# Side-chain substitutions in a minibinder against molybdenum cofactor cytidylyltransferase

The target is molybdenum cofactor cytidylyltransferase from *Crassaminicella thermophila*, or possibly one domain of it. Its site combines loops near the start of the chain with neighbouring helices, presenting both nonpolar and charged side chains to a 69-residue minibinder.

Target sequence: MCLISYKRRGSFMVGAVILAAGMSRRMEEGKLLLPFNGHTIIEEVIDNVKKSKVDFIEIVYGHEGEKIKRIANKKEIVSIYNPDYKKGQSTSVKLGMKNMPNRIEGVLFILGDQPFINSFVINRIIDAFYSYKASIVVPLYEGKRGNPVLFHRKWRESIYSLKGDEGARKILLQNPDKIRYVEFDDSSYNLDIDTKEDYTYALSIANKYFLDNKIRI

Starting binder sequence: SEPFRIIRKLVAYFGKGDLSAEELKIAVEQLFLYYAKHRGEMTDEEKEEAWEAIWQLHLKYLEKLEEEQ

Folding the sequences together gives this model.
């Protein structure tokens, strides 16, 4: 079927890597498959990316991979198994960058456990990438750095040099003058679901946010 | 506590049924929502046990989903 989710080309193309291979704490088995908003957490994340200006989508998975692979097929996005997922997040980040098509100019790294990162947030980051010709775009949520982070493809060698549990944060710390920030006034966008308490809280507010924002419809 | 007893009873009920994956997904979602609403009425031990019970039903949903593909 359709395993390629290309949009028609413009002057710039942005691809998204959804990182879904991480080892989580007590919730690691089936975490991304927990019920959320009438489907699952990972389906919410995928749908948010599909609604955005992103031109190409891939998901990197590891643990419990067959269910994630089936979801990716149903959503018609590319899925990539990371056999080295236990060796640290850097292995998934590198794999995502390595498999991104050559036409992609900017790569957006999205965490699979952040279902509140919606298309409004993603589009603001992409717009900043184009408008400022930025090489790195980082969102600020009430003044604090968060995800997703967008890298111009010229950073690929720095990404390939990451090791172990190093994420993109190392590159950001070493290159503060290369970062363009985009500000958001709500820290709930950046909520990641790592604990039972995180999930409980996410459920308690999810219905309110989706109804009030109406951008989901 | 009453919420804890309700959760355990419903998890047992849904776990014994021959529910479809879709029916299990709905049940699990409703149980987690009920848990979230009433967690303040449970002790720390009840919260842990209730969570684990719902989680096991979630694993059954995942197993059923695999069977129905």
């Amino acid at each position: 079927m359709c395993l390629i989710s290309y949009k028609r080309r413009g002057s710039f193309m942005v691809g998204a890597v959804i990182l879904a291979a991480g080892m989580s704490r007590r919730m690691e088995e089936g975490k991304l498959l927990l019920p959320f908003n009438g489907h699952t957490i990972i389906e919410e994340v995928i749908d948010n990316v599909k609604k955005s200006k992103v031109d190409f989508i891939e998901i990197v998975y590891g643990h419990e991979g067959e269910k994630i692979k089936r979801i990716a097929n149903k959503k018609e996005i590319v899925s990539i198994y990371n056999p080295d997922y236990k060796k640290g997040q850097s292995t998934s980040v590198k794999l995502g960058m390595k498999n991104m098509p050559n036409r992609i100019e900017g790569v957006l790294f999205i965490l699979g456990d952040q279902p509140f990162i919606n298309s409004f947030v993603i589009n603001r980051i992409i717009d900043a990438f184009y408008s400022y010709k930025a090489s790195i775009v980082v969102p600020l949520y009430e003044g604090k750095r968060g995800n997703p982070v967008l890298f111009h493809r010229k950073w690929r060698e720095s990404i390939y040099s990451l090791k172990g549990d190093e994420g993109a944060r190392k590159i950001l710390l070493q290159n503060p003058d290369k970062i363009r920030y985009v500000e958001f006034d709500d820290s709930s966008y950046n909520l990641d679901i790592d604990t039972k308490e995180d999930y409980t809280y996410a459920l308690s507010i999810a219905n309110k946010y989706f109804l009030d924002n109406k951008i989901r419809i | 506590s009453e919420p804890f007893r309700i959760i355990r009873k419903l998890v047992a009920y849904f776990g014994k049924g021959d529910l479809s994956a879709e029916e299990l997904k709905i049940a699990v979602e409703q149980l987690f929502l009920y848990y979230a609403k009433h967690r303040g009425e449970m002790t720390d031990e009840e919260k842990e046990e209730a969570w684990e019970a719902i989680w096991q039903l979630h694993l059954k949903y995942l197993e059923k989903l695999e069977e129905e593909q």

All structures and outcomes described here are computational predictions about the interface, not measurements. Each candidate carries one substitution and is compared with the parent sequence, meaning the best design up to that point.

## Y35K

The prediction for Y35K is worse binding than the starting design. Binder Y35, in helix 2, only grazes target T200, yet the lysine variant cannot be placed on the target with confidence. So marginal a contact does not explain the loss. The tyrosine is kept.

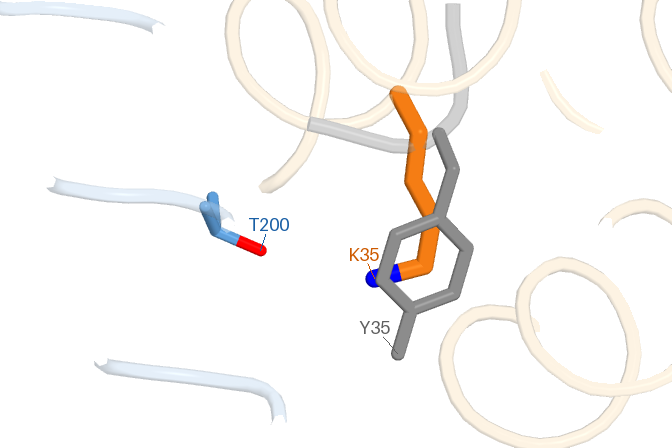
Y35K beside target T200, with the old side chain in gray, the new one in orange and the target's residues in blue. Dashes in these pictures mark polar contacts in a single prediction; the text goes by what most predictions agree on, which may be fewer bonds.

## L62A

The L62A variant is predicted to bind more weakly than the parent sequence. Binder L62, in helix 3, rests against target L33 and K67, whereas the alanine variant has no reliable modelled placement. A methyl group is probably too short to reach this surface, and leucine stays.

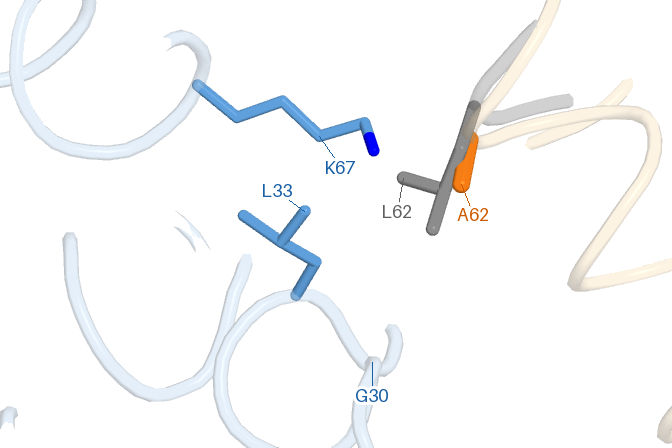
L62A with target G30, L33 and K67.

## K25F

For predicted binding, K25F is highly beneficial. Binder K25, in helix 2, hydrogen-bonds to the backbone of target G38, while phenylalanine lies against target P35, G38 and H39. A rigid ring plausibly buries more of this loop than a flexible, charged chain does. Elsewhere, binder Q30 gains contact with target K214, and binder K37 forms a salt bridge with target D212. This candidate becomes the parent sequence.

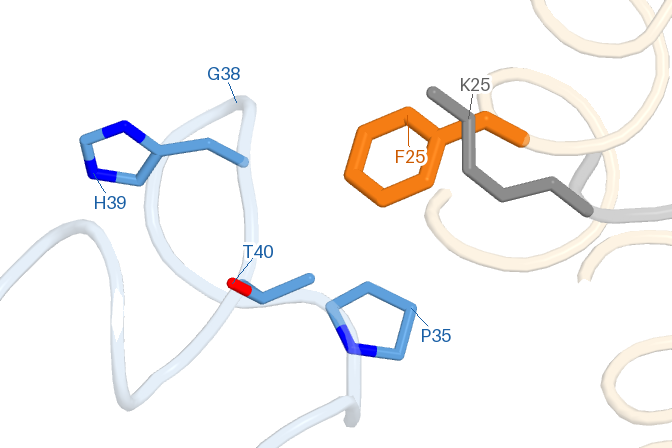
K25F with target P35, G38, H39 and T40.

## L62A revisited

Between L62A and the new parent sequence, the predicted binding advantage lies heavily with the parent. Leucine's packing against target L33 and K67 again gives way to an uncertain placement, suggesting that binder F25 cannot compensate for its absence. L62 is retained.

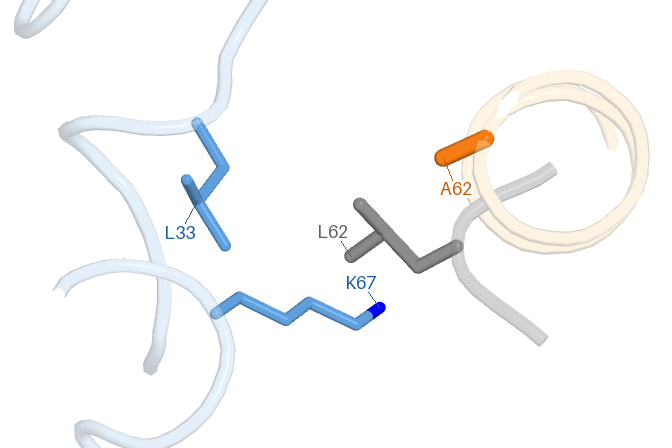
L62A with target L33 and K67.

## F32I

With F32I, computed binding is sharply down. Binder F32, in helix 2, contacts target L34, P35 and Y199, spanning the loop and a helix. The isoleucine variant yields no dependable arrangement of the complex, perhaps because a shorter, branched side chain cannot bridge the two as a flat ring does. Phenylalanine remains.

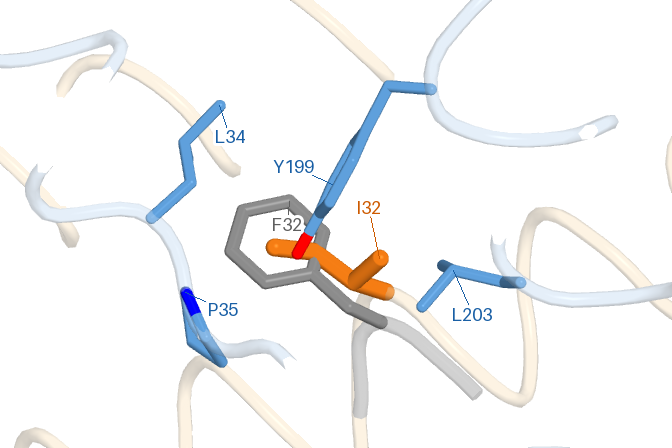
F32I with target L34, P35, Y199 and L203.

## E66F

In the computational screen, E66F is predicted to weaken binding. Binder E66, in helix 3, forms a salt bridge with target K67. Phenylalanine instead leans on target K67 and R70, with a backbone hydrogen bond to the latter, while binder Q30 and A36 lose contact with target K214 and L203, respectively. The new packing seems not to repay these losses and the missing charge pair, so glutamate stays.

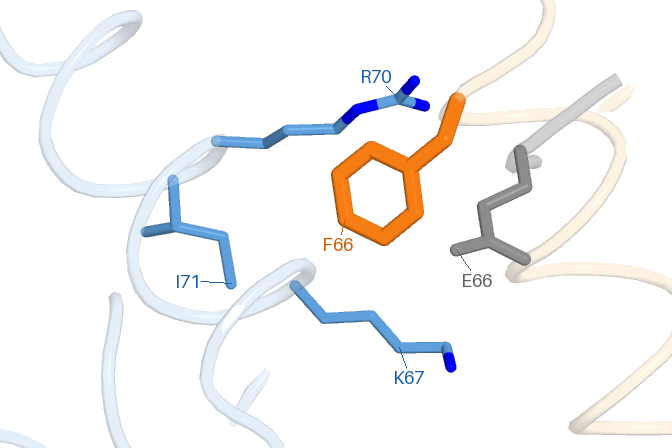
E66F with target K67, R70 and I71.

## E48L

The prediction for E48L is no real difference in binding. Binder E48, in helix 3, pairs with the charge of target K196, which leucine scarcely reaches. The links from binder Q30 and K37 to target K214 and D212 also disappear. All three interactions therefore appear dispensable here, but the substitution is not adopted.

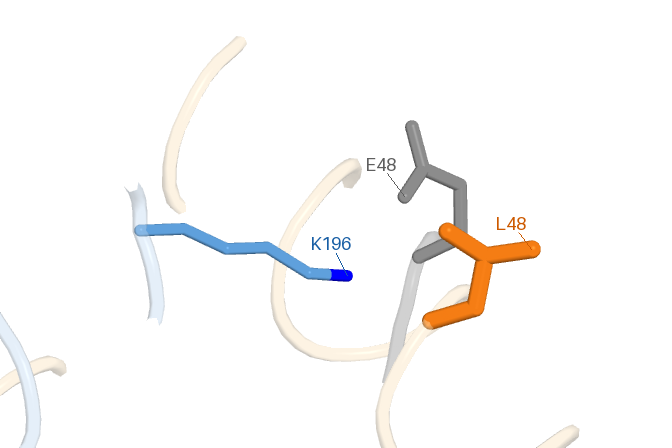
E48L with target K196.

## E29Q

The E29Q variant has modelled binding on par with the parent sequence. At this helix 2 position, both glutamate and glutamine sit against target P35 and hydrogen-bond to the backbone of target G38, so the charge seems unnecessary. Binder Q30 and K37 again lose their partners without evident cost. The parent sequence is unchanged.

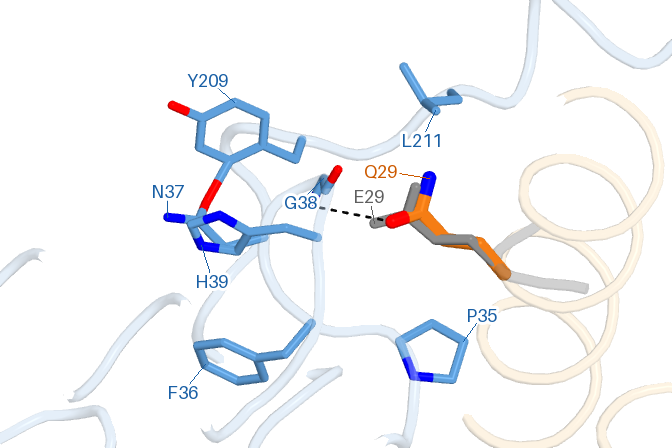
E29Q with the target loop from P35 to H39, and target Y209 and L211.

## Y34R

For predicted binding, Y34R is harmful. Binder Y34, in helix 2, brushes target L211 and I215, whereas arginine finds no lasting partner. Binder Q69 gains a hydrogen bond to target R70, and the contacts of binder Q30 and K37 vanish. Since those same losses are tolerated in other candidates, the contacts leave this result largely unexplained. Tyrosine is retained.

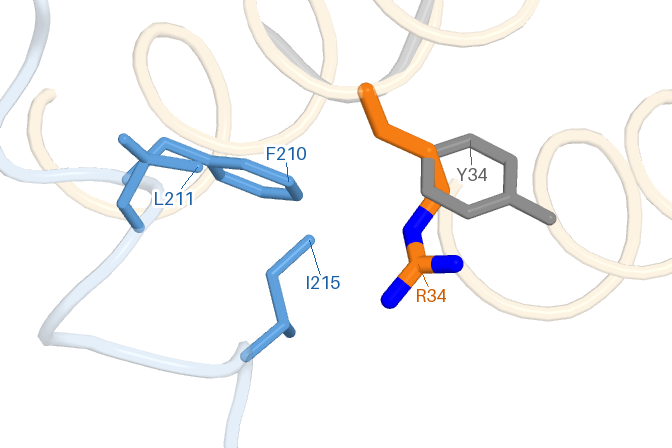
Y34R with target F210, L211 and I215.

## W51L

Between W51L and the parent sequence, the predicted binding advantage goes to the variant. Binder W51, in helix 3, contacts target M27, K196 and Y199. Leucine settles against target K196 and E197, and the binder shifts. Binder F25 now reaches target T40 in place of G38, and binder Y35 gains packing and a hydrogen bond with target E197. Binder E29 loses its hydrogen bond to target G38, and binder Q30 leaves target K214.

The smaller side chain may allow a better overall seating, so the benefit need not come from leucine's own contacts. W51L joins K25F in the parent sequence.

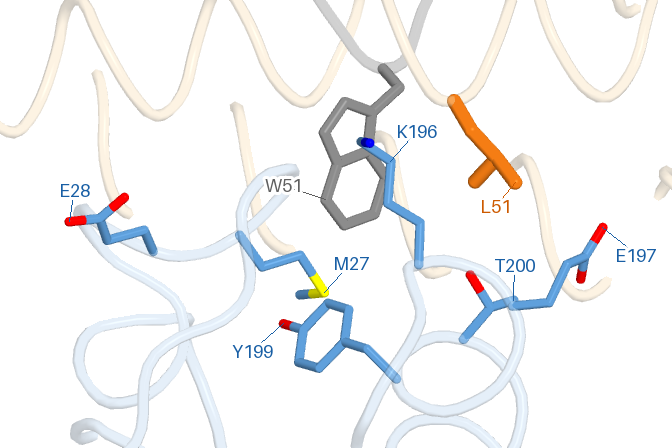
W51L with target M27, E28, K196, E197, Y199 and T200.

## L33V

With L33V, computed binding is down. Binder L33, in helix 2, fits against target L203 and N207, while valine only skims target L203 and F210. Nonpolar character is apparently insufficient without leucine's reach, and the substitution is set aside.

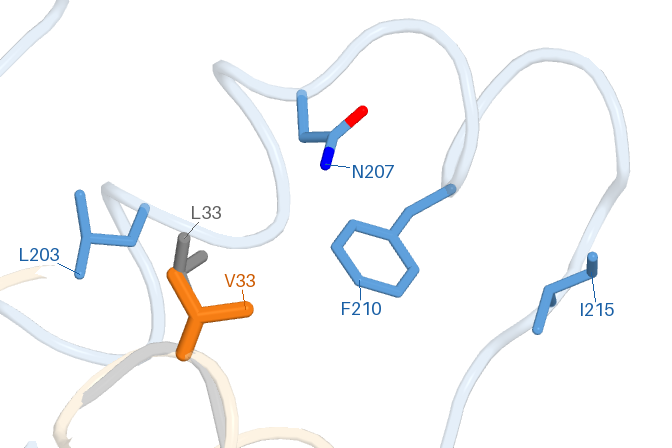
Binder L33V with target L203, N207, F210 and I215.

## V28F

The screen predicts that V28F greatly weakens binding. Binder V28, in helix 2, touches only target P35, and phenylalanine adds target L34 and Y199. Binder F32, R39 and L62 also gain contacts, but binder Y35 and L51 lose their packing against target E197, and binder W55 leaves target G30. The bulky ring may disturb the surrounding fit despite touching more of the target. Valine stays.

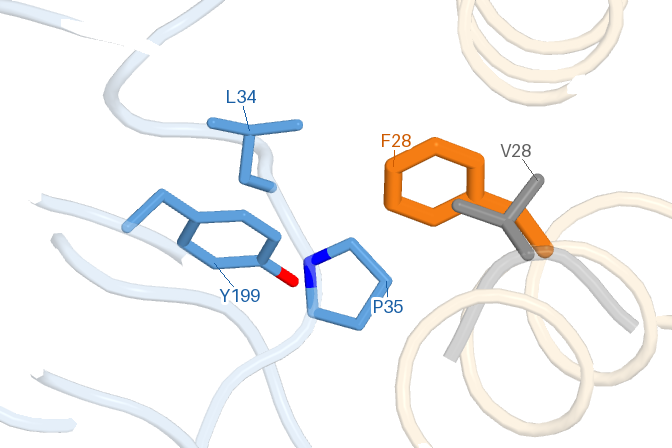
V28F with target L34, P35 and Y199.

## E52G

The prediction for E52G is worse binding. In the current parent sequence, E52 in helix 3 forms a salt bridge with target K196. Glycine makes no persistent contact, although binder E29 picks up target L203. Losing the charge pair is a likely cause, and glycine may also loosen the helix. Glutamate is kept.

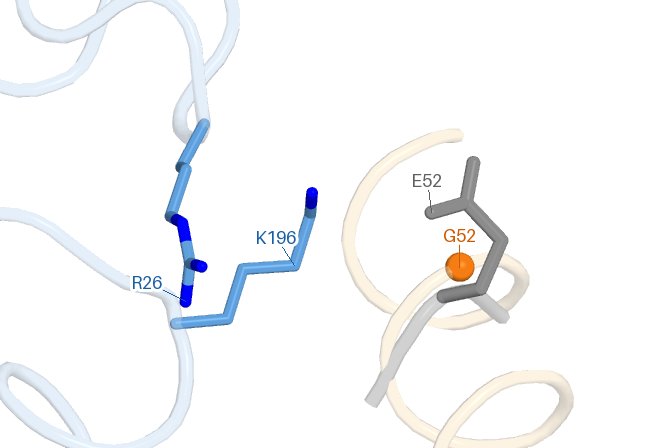
E52G with target R26 and K196.

## L33K

The L33K variant is expected to bind more weakly than the parent sequence. Leucine's packing against target L203 and N207 shrinks to a glancing contact with L203. Lysine has the length that valine lacks, but its charge and flexibility probably suit this patch poorly. Leucine remains.

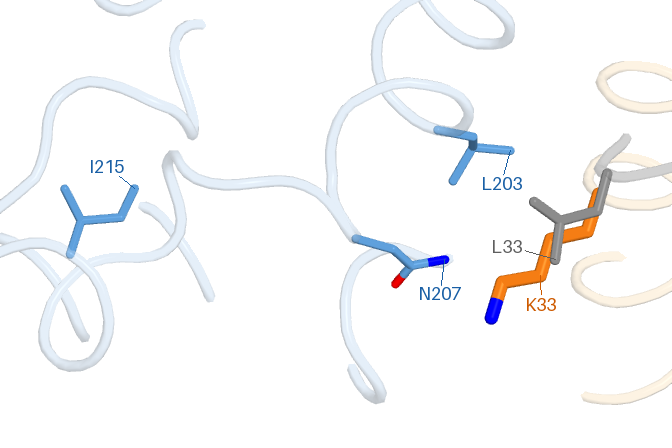
Binder L33K with target L203, N207 and I215.

## E52R

For predicted binding, E52R is very harmful. The salt bridge to target K196 is lost, and arginine holds no stable contact. Binder E29 gains target L203, while binder W55 loses target G30. Repulsion from target K196 could explain why reversing the charge costs more than removing it. The substitution is not carried forward.

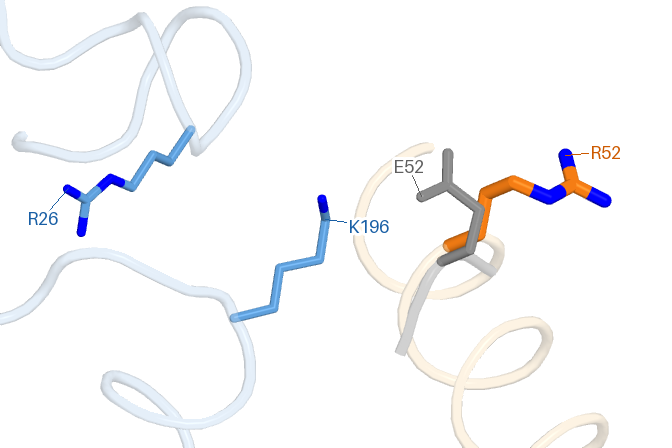
E52R with target R26 and K196.

## The final design and the preferences of the site

The best design overall is K25F/W51L, which has a confidently modelled interface and far better predicted binding than the start.

Final binder sequence: SEPFRIIRKLVAYFGKGDLSAEELFIAVEQLFLYYAKHRGEMTDEEKEEALEAIWQLHLKYLEKLEEEQ

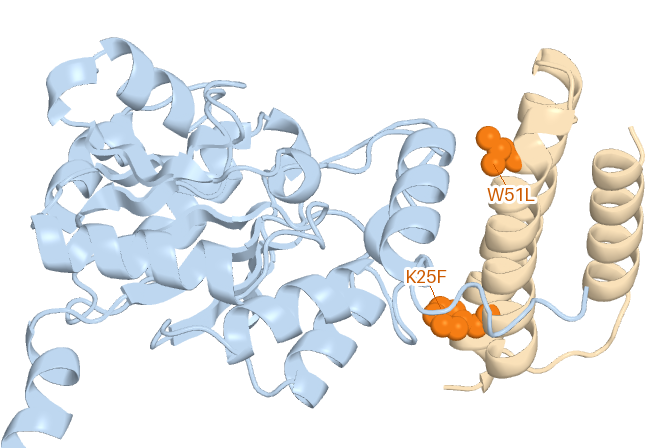
The whole final complex, with the target in pale blue, the binder in pale orange and the K25F/W51L side chains as orange spheres.

Along binder helix 2, the predictions favor nonpolar side chains of particular sizes: phenylalanine at 25 and a compact valine at 28 against the target loop around P35, an aromatic ring at 32 against target Y199, and leucine at 33 against target L203. Tyrosine is preferred to the basic residues tried at 34 and 35.

Along binder helix 3, they favor leucine at 51 and 62, with glutamates at 52 and 66 facing target K196 and K67, respectively. Binder R39, W55, H58, L65 and Q69 also contact the target, but their preferences are untested.

The changes to avoid, according to the predictions, are adding bulk at binder position 28, shortening 32, 33 or 62, placing a positive charge at 33 or 52, and giving up the salt bridges at 52 and 66.